Biochemist: This site mixes greasy helical surface with charged side chains, arginines above all, so a binder must bury carbon without stranding charges away from water. The target is a cyclic nucleotide-binding domain-containing protein from Alphaproteobacteria.

Its sequence is: MILIMSDDHRHLFSLPVSIRRQMLAGEPLFCAGDAVTHMALVQEGCVHLLRRTVAGATVMLQMAQAGHVVAEASLYSASYHCGAEAACPTVVSLLPVTVFRQALRDSPALAESWSKHLARSVQTARMRAEIRTLRTVAERLDAWLGEGHVLPDKGRQQDVAAELGVSREALYRELARRRPR

The starting 66-residue minibinder is: SDEIDEILRSASDNDVEILELIKALLSVILDIGNDKLAYSFIEEIEETFDEEIVSEARKILKELRR

Modelled complex:
């Protein structure tokens, strides 16, 4: 049988069992405590993964853009510990977790690729935690650049602000300060 | 399991994401039956993170293997 198992998990979301869902800005994808039944791949738009602290503040855990899986760590979890919502008009593809897990068991190449992806996510989470211990926007930006990142073009710099845990305005002021004359 | 849920519930805001990703990665590795790789990953965690994260990651591995 010629069933080619790609090492790119995104191809799983083209299976007939996958369901597309259109979402309005602000529409929840899931809430804390909801059962995990599907994995979501962002096809268009952006989904924010959010947690409320005990003090009532909202913390951004993930900004999932086109091509990214929302709450990728949840594949082997029974329930979500946080919420997710569309940041703008968004399209997601929803794949049953059981289908995703079976694909990993059936394809060592896919399992290896997914494991490497998660390992990179662990390192990203470590960097985010370390950067957020720094006091100033300038310190946070320097550390982030020091990890080898490059500032994006075309207004995607608000994503950098989210990574650093600072407001867009604070980041833009710091970038303006650094601009050569 | 209930033990892993307690670990994640008690973690700080900065640590919970890290521990969830570690759990997810160990879960994949164990689901495909590669115990050797799971222990190798724990060794990498020991070299990368402080003792608090390492201790919790070891507890997670122990619970997942039950």
């Amino acid at each position: 049988m010629i069933l080619i198992m790609s090492d790119d998990h995104r191809h799983l979301f083209s299976l007939p069992v996958s369901i597309r869902r259109q979402m309005l800005a602000g529409e929840p994808l899931f809430c804390a405590g909801d059962a995990v039944t599907h994995m979501a791949l962002v096809q268009e738009g952006c989904v924010h993964l959010l947690r409320r602290t005990v003090a009532g503040a909202t913390v951004m855990l993930q900004m999932a853009q086109a091509g990214h899986v929302v709450a990728e760590a949840s594949l082997y979890s029974a329930s979500y510990h946080c919420g997710a919502e569309a940041a703008c008009p968004t399209v997601v593809s929803l794949l049953p977790v059981t289908v995703f897990r079976q694909a990993l068991r059936d394809s060592p190449a896919l399992a290896e690729s997914w494991s490497k992806h998660l390992a990179r996510s662990v390192q990203t989470a470590r960097m985010r935690a370390e950067i957020r211990t720094l006091r100033t926007v300038a310190e946070r930006l320097d550390a982030w650049l020091g990890e080898g990142h490059v500032l994006p073009d075309k207004g995607r710099q608000q994503d950098v602000a989210a990574e650093l845990g600072v407001s867009r305005e604070a980041l833009y002021r710091e970038l303006a300060r650094r601009r050569p004359r | 399991s209930d033990e892993i849920d307690e670990i994640l519930r008690s973690a700080s805001d900065n640590d919970v994401e890290i521990l969830e990703l570690i759990k997810a990665l160990l879960s994949v590795i164990l689901d495909i039956g590669n115990d050797k790789l799971a222990y190798s990953f724990i060794e990498e965690i020991e070299e990368t993170f402080d003792e608090e994260i390492v201790s919790e990651a070891r507890k997670i591995l122990k619970e997942l293997r039950r």

Structural biologist: All structures and binding effects here are computed, not measured. The binder meets the target mainly through its second helix, with help from its third and the adjoining loops.

Biochemist: What happens with serine in place of the binder's Leu21 and alanine in place of Ile22?

Structural biologist: That is predicted to impair binding severely. Leu21 lies against the target's Ala73, Ser121 and Val122; serine keeps only Val122, which Ala22 hardly reaches. The binder's Lys23 also loses its hydrogen bond to the target's Tyr76 backbone. Neither swap can be blamed separately.

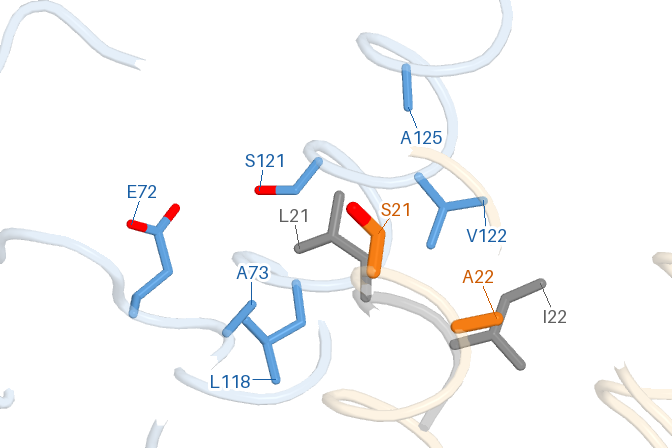
Ser21 and Ala22 near the target's Ala73, Ser121 and Val122, with old side chains gray, new ones orange and target residues blue. The close-ups each come from a single predicted structure, whose polar contacts are dashed; a bond that most other predictions lack is treated as absent in the text.

Biochemist: And valine in place of Ala24?

Structural biologist: A large predicted loss. Alanine rests on the target's Ala73. Valine adds Leu118, but the binder's Lys23 loses its hydrogen bonds to the target's Tyr76 and Ser77. The branched side chain may keep the helix from seating closely.

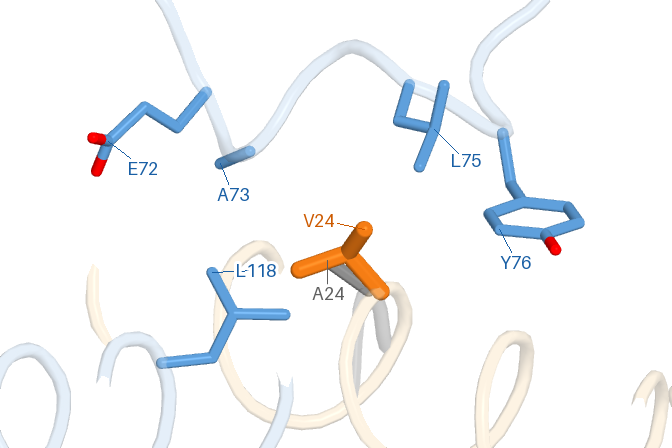
Valine in place of Ala24, beside the target's Ala73 and Leu118.

Biochemist: What about tyrosine in place of Ile18?

Structural biologist: The mutant is far less likely to bind, by the model. Isoleucine nestles against the target's Ala125 and Arg126. With tyrosine the complex cannot be placed reliably, so poor fit of the ring is only a guess.

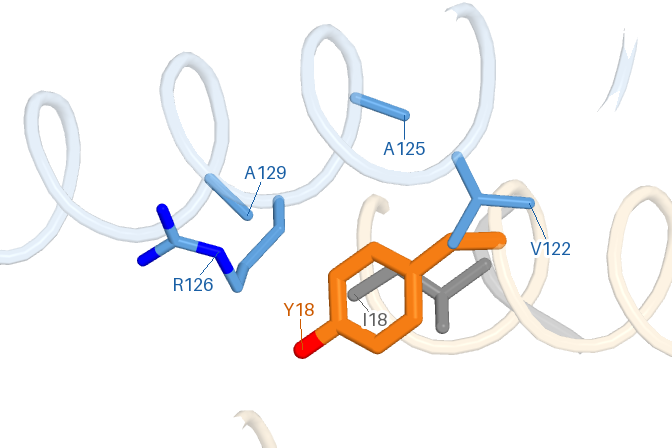
Tyrosine in place of Ile18, with the target's Ala125 and Arg126.

Biochemist: Arginine in place of Glu17, with methionine in place of Leu25?

Structural biologist: Together they are predicted to diminish binding. Arg17 trades glutamate's salt bridge with the target's Arg128 for one with Glu72, and reaches Leu61 and Gln62. Met25 keeps the target's Ser115 and Leu118 but misses Ala119. Hydrogen bonds rearrange elsewhere, and the binder's Ile22 and Val28 lose some packing, which the new charge pair apparently cannot offset.

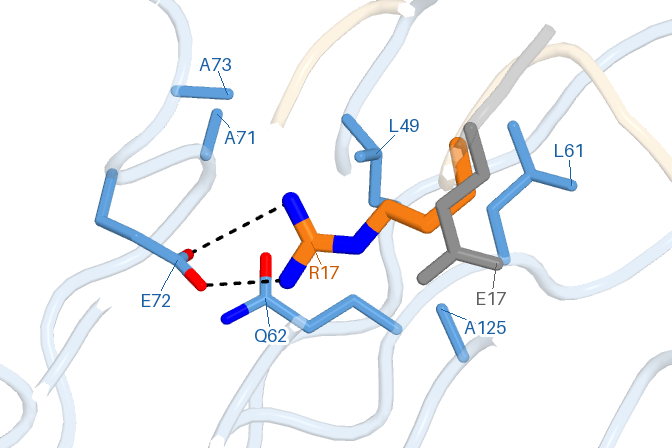
Arginine in place of Glu17, among the target's Leu61, Gln62 and Glu72.

Biochemist: Suppose serine in place of Leu21 comes with isoleucine in place of Ser27.

Structural biologist: That pairing is predicted to be deleterious. Ser21 again retains only the target's Val122, while Ile27 touches Tyr76 as serine does. The binder's Asp31, however, loses its hydrogen bond to Tyr76 and its packing there and at Arg105, perhaps crowded by the isoleucine one turn away.

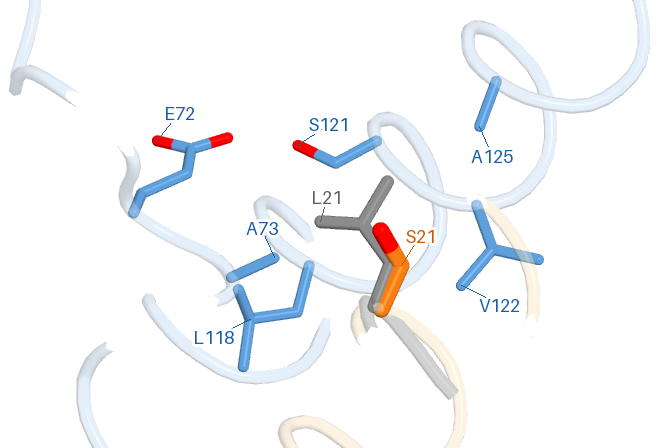
Serine in place of Leu21, near the target's Ala73, Ser121 and Val122.

Biochemist: How about isoleucine in place of Val28 and histidine in place of Asp31?

Structural biologist: The predicted loss is large. Ile28 keeps valine's partners on the target, Tyr76, Leu104 and Trp114. His31 stays against Tyr76 and Arg105 but lacks aspartate's hydrogen bond and salt bridge to them. The missing charge is a plausible cause, though extra bulk could contribute, and the binder's Ile22 and Ile32 lose contact too.

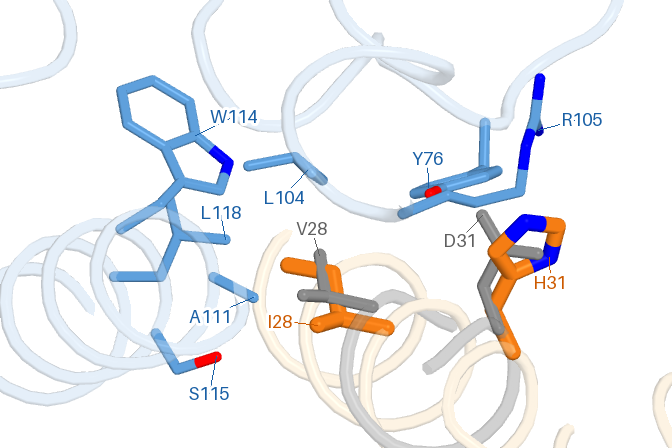
Ile28 and His31 beside the target's Tyr76, Leu104, Arg105 and Trp114.

Biochemist: What does glycine in place of Leu21 do?

Structural biologist: It is predicted to be neutral. Glycine gives up the target's Ala73 and Ser121 and only grazes Val122, so the contacts don't explain this. It does caution against blaming the serine mutants' losses simply on the missing leucine.

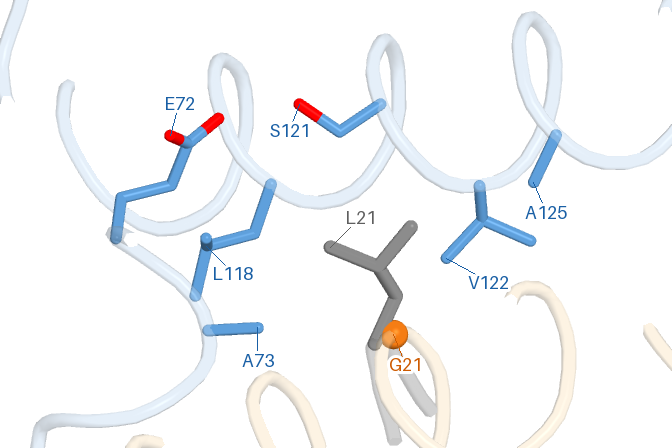
Glycine in place of Leu21, facing the target's Ala73, Ser121 and Val122.

Biochemist: Phenylalanine in place of Asp13, plus asparagine in place of Lys23?

Structural biologist: Predicted binding is essentially unchanged. Phe13, in a loop, exchanges a salt bridge with the target's Arg51 for packing against Arg51, Val59 and Leu61. The shorter Asn23 forfeits lysine's hydrogen bonds to Tyr76 and Ser77. A gain may be cancelling a loss, and the starting design remains the running best.

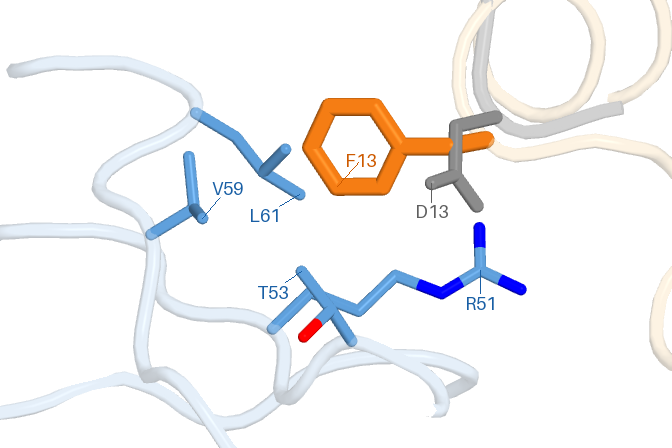
Phenylalanine in place of Asp13, by the target's Arg51, Val59 and Leu61.

Biochemist: And glutamine in place of Glu20 with isoleucine in place of Leu21?

Structural biologist: This mutant is less likely to bind, by the model. Gln20 loses glutamate's hydrogen bond to the target's His81. Ile21 touches Leu118 instead of Ala73, and the neighbouring Ile22 leaves the target's Val122. Branching at position 21 might disturb the fit, but the swaps aren't separated.

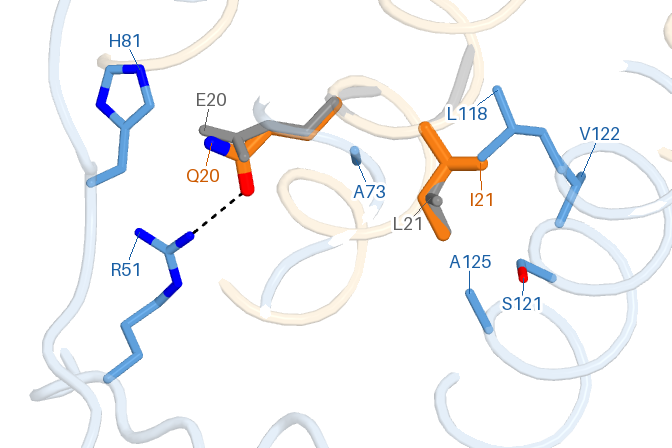
Gln20 and Ile21 near the target's Ala73, His81, Leu118 and Val122.

Biochemist: What about alanine in place of Glu20?

Structural biologist: It is predicted to improve binding, and becomes the running best. Alanine abandons the target's His81 and merely brushes Ala73, while the binder's Asp13 and Val16 gain contact with the target's Thr53 and Arg51, respectively. Perhaps glutamate's hydrogen bond doesn't repay its removal from water, and a small, helix-friendly residue lets the neighbours settle.

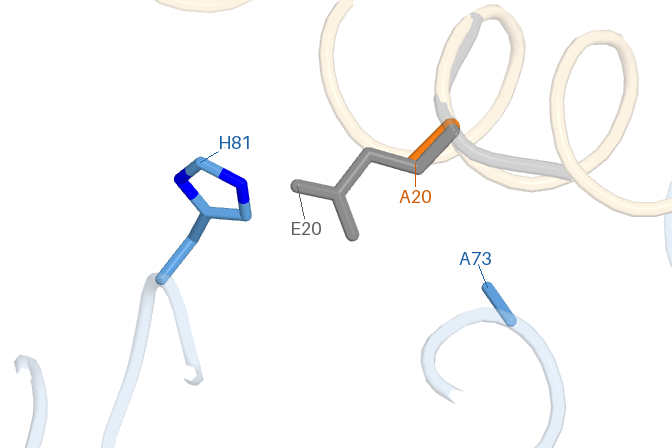
Alanine in place of Glu20, with the target's Ala73 and His81.

Biochemist: With Ala20 carried forward, what of alanine in place of Phe49?

Structural biologist: That is predicted to impair binding. From its loop, the ring covers the target's Val122 and Arg126. Alanine reaches only Arg126, probably leaving greasy surface less buried.

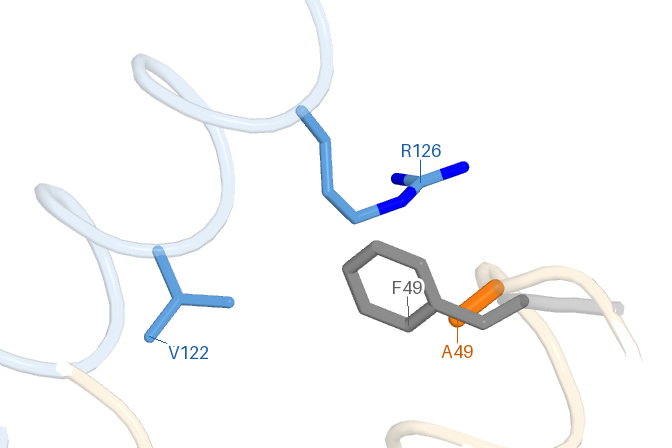
Alanine in place of Phe49, opposite the target's Val122 and Arg126.

Biochemist: Valine in place of Ile18, and phenylalanine in place of Ile22?

Structural biologist: They are predicted to diminish binding sharply. Val18 still meets the target's Ala125 and Arg126, and Phe22 still meets Val122, though the binder's Val28 loses the target's Trp114. Such similar contacts hardly explain so large a drop; shape may matter.

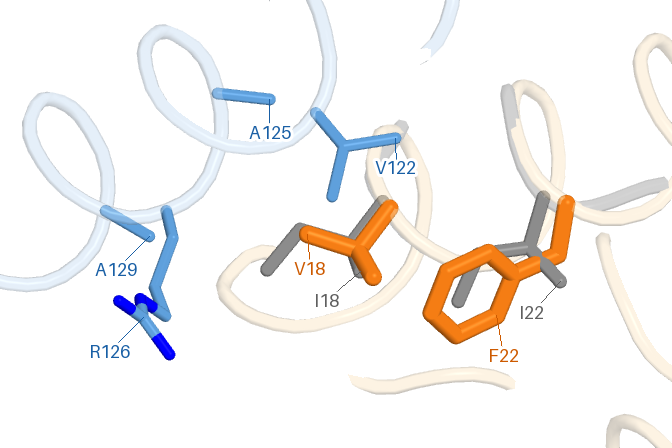
Val18 and Phe22 beside the target's Val122, Ala125 and Arg126.

Biochemist: How does valine in place of Ala24 fare alongside methionine in place of Ile32?

Structural biologist: It is a predicted loss. Val24 extends beyond the target's Ala73 to Leu75, Tyr76 and Leu118, and Met32 keeps Ala111. But the binder's Asp31 loses its salt bridge to the target's Arg105, and its packing there and at Tyr76. As with valine alone, added contact accompanies broken polar links.

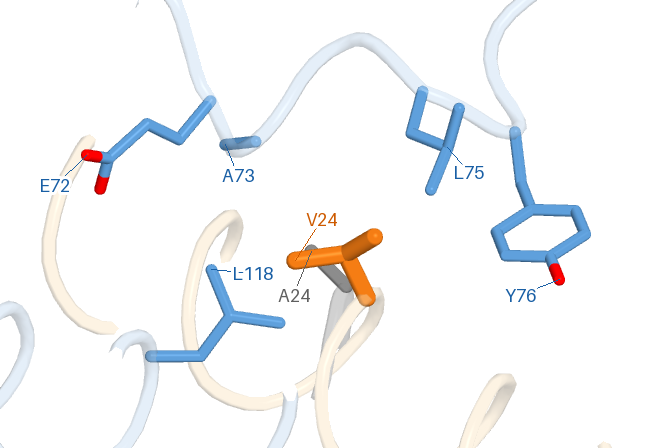
Valine in place of Ala24, among the target's Ala73, Leu75, Tyr76 and Leu118.

Biochemist: And glycine in place of Ile18?

Structural biologist: That is predicted to be strongly deleterious. Glycine loses the target's Arg126 and scarcely meets Ala125. The binder shifts, and its Val16, Lys23 and Thr48 all lose interactions. Since tyrosine also fares badly, isoleucine seems to supply the shape that anchors this end of the helix.

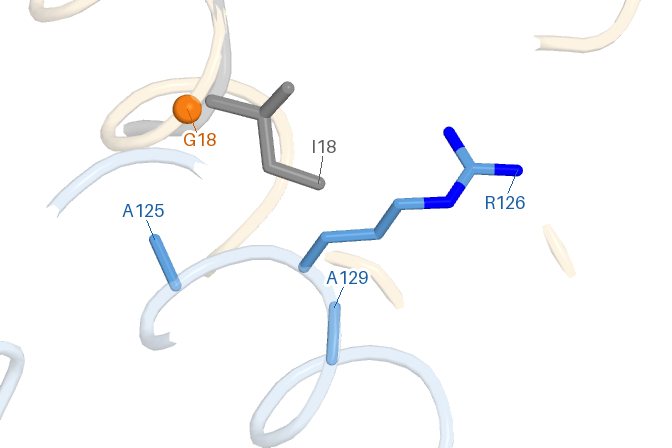
Glycine in place of Ile18, opposite the target's Ala125 and Arg126.

Biochemist: What about aspartate in place of Asn14, with phenylalanine in place of Val16?

Structural biologist: The pair is predicted to boost binding, making this the running best. Asp14 settles against the target's Ala129, which asparagine only skims. Phe16 extends valine's contact with the target's Arg51 to Leu61 and His81. The ring may bury more surface, and aspartate suits a helix's start and arginine-rich surroundings, but the credit can't be divided.

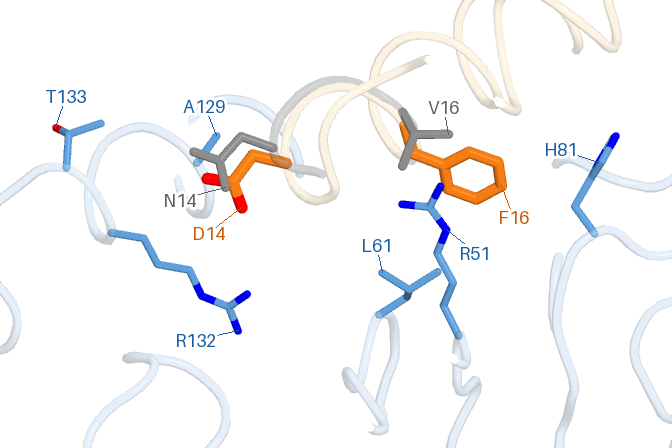
Asp14 and Phe16 with the target's Arg51, Leu61, His81 and Ala129.

Biochemist: Keeping those, what does tyrosine in place of Phe41 do?

Structural biologist: There is no appreciable predicted change, so it isn't retained. On the third helix, tyrosine firms up a faint contact with the target's Ala119. The binder's Thr48 trades packing against the target's Arg126 for a hydrogen bond to Gln123, apparently an even exchange.

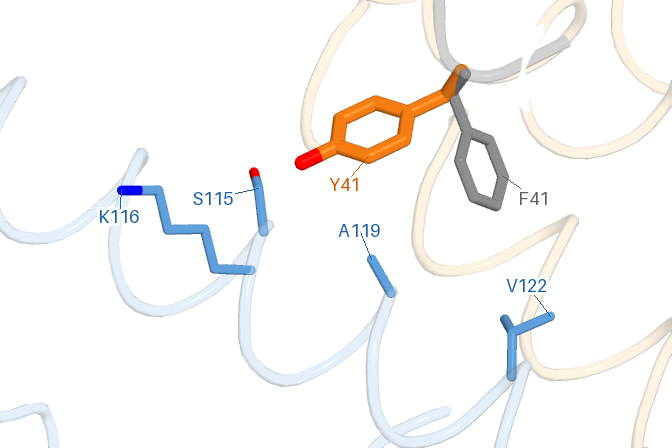
Tyrosine in place of Phe41, near the target's Ala119 and Val122.

Biochemist: And arginine in place of Asn34?

Structural biologist: It is predicted to be neutral, and the running best stands. Neither side chain has lasting contact with the target from this loop, which probably explains it.

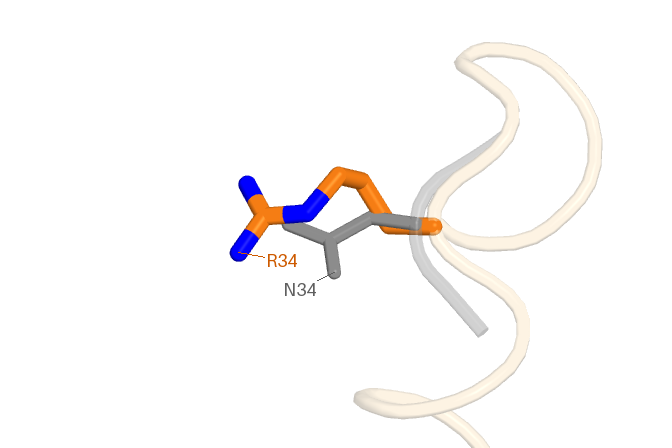
Arginine in place of Asn34, with no target residue close enough to draw.

Biochemist: Which design comes out best overall?

Structural biologist: The one carrying Asp14, Phe16 and Ala20. It is more likely to bind than the start, by the model, and its interface is predicted with confidence.

Its sequence is: SDEIDEILRSASDDDFEILALIKALLSVILDIGNDKLAYSFIEEIEETFDEEIVSEARKILKELRR

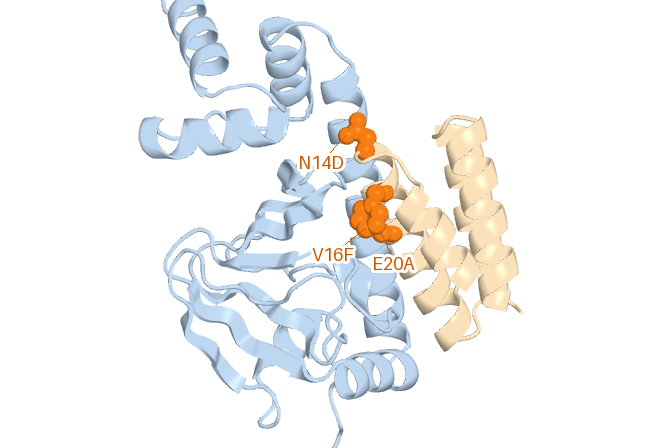
The whole final complex, target pale blue and binder pale orange, with side chains that differ from the start as orange spheres.

Biochemist: So what does this target want from a binder?

Structural biologist: The predictions favor closely fitted nonpolar side chains. Single swaps support the binder's Ile18 against the target's Ala125 and Arg126, little Ala24 against Ala73, the Phe49 ring over Val122, and alanine rather than glutamate at position 20. Leu21, despite its contacts, can give way to glycine.

Paired swaps suggest, less firmly, keeping aliphatic Ile22, Leu25 and Val28, keeping Glu17 and Asp31 opposite the target's Arg128 and Arg105, and combining an acid at binder position 14 with a ring at 16 facing the target's Arg51, Leu61 and His81. Avoid drastic size changes at 18, valine at 24, trimming the ring at 49, and extra contacts that cost Asp31 its polar partners.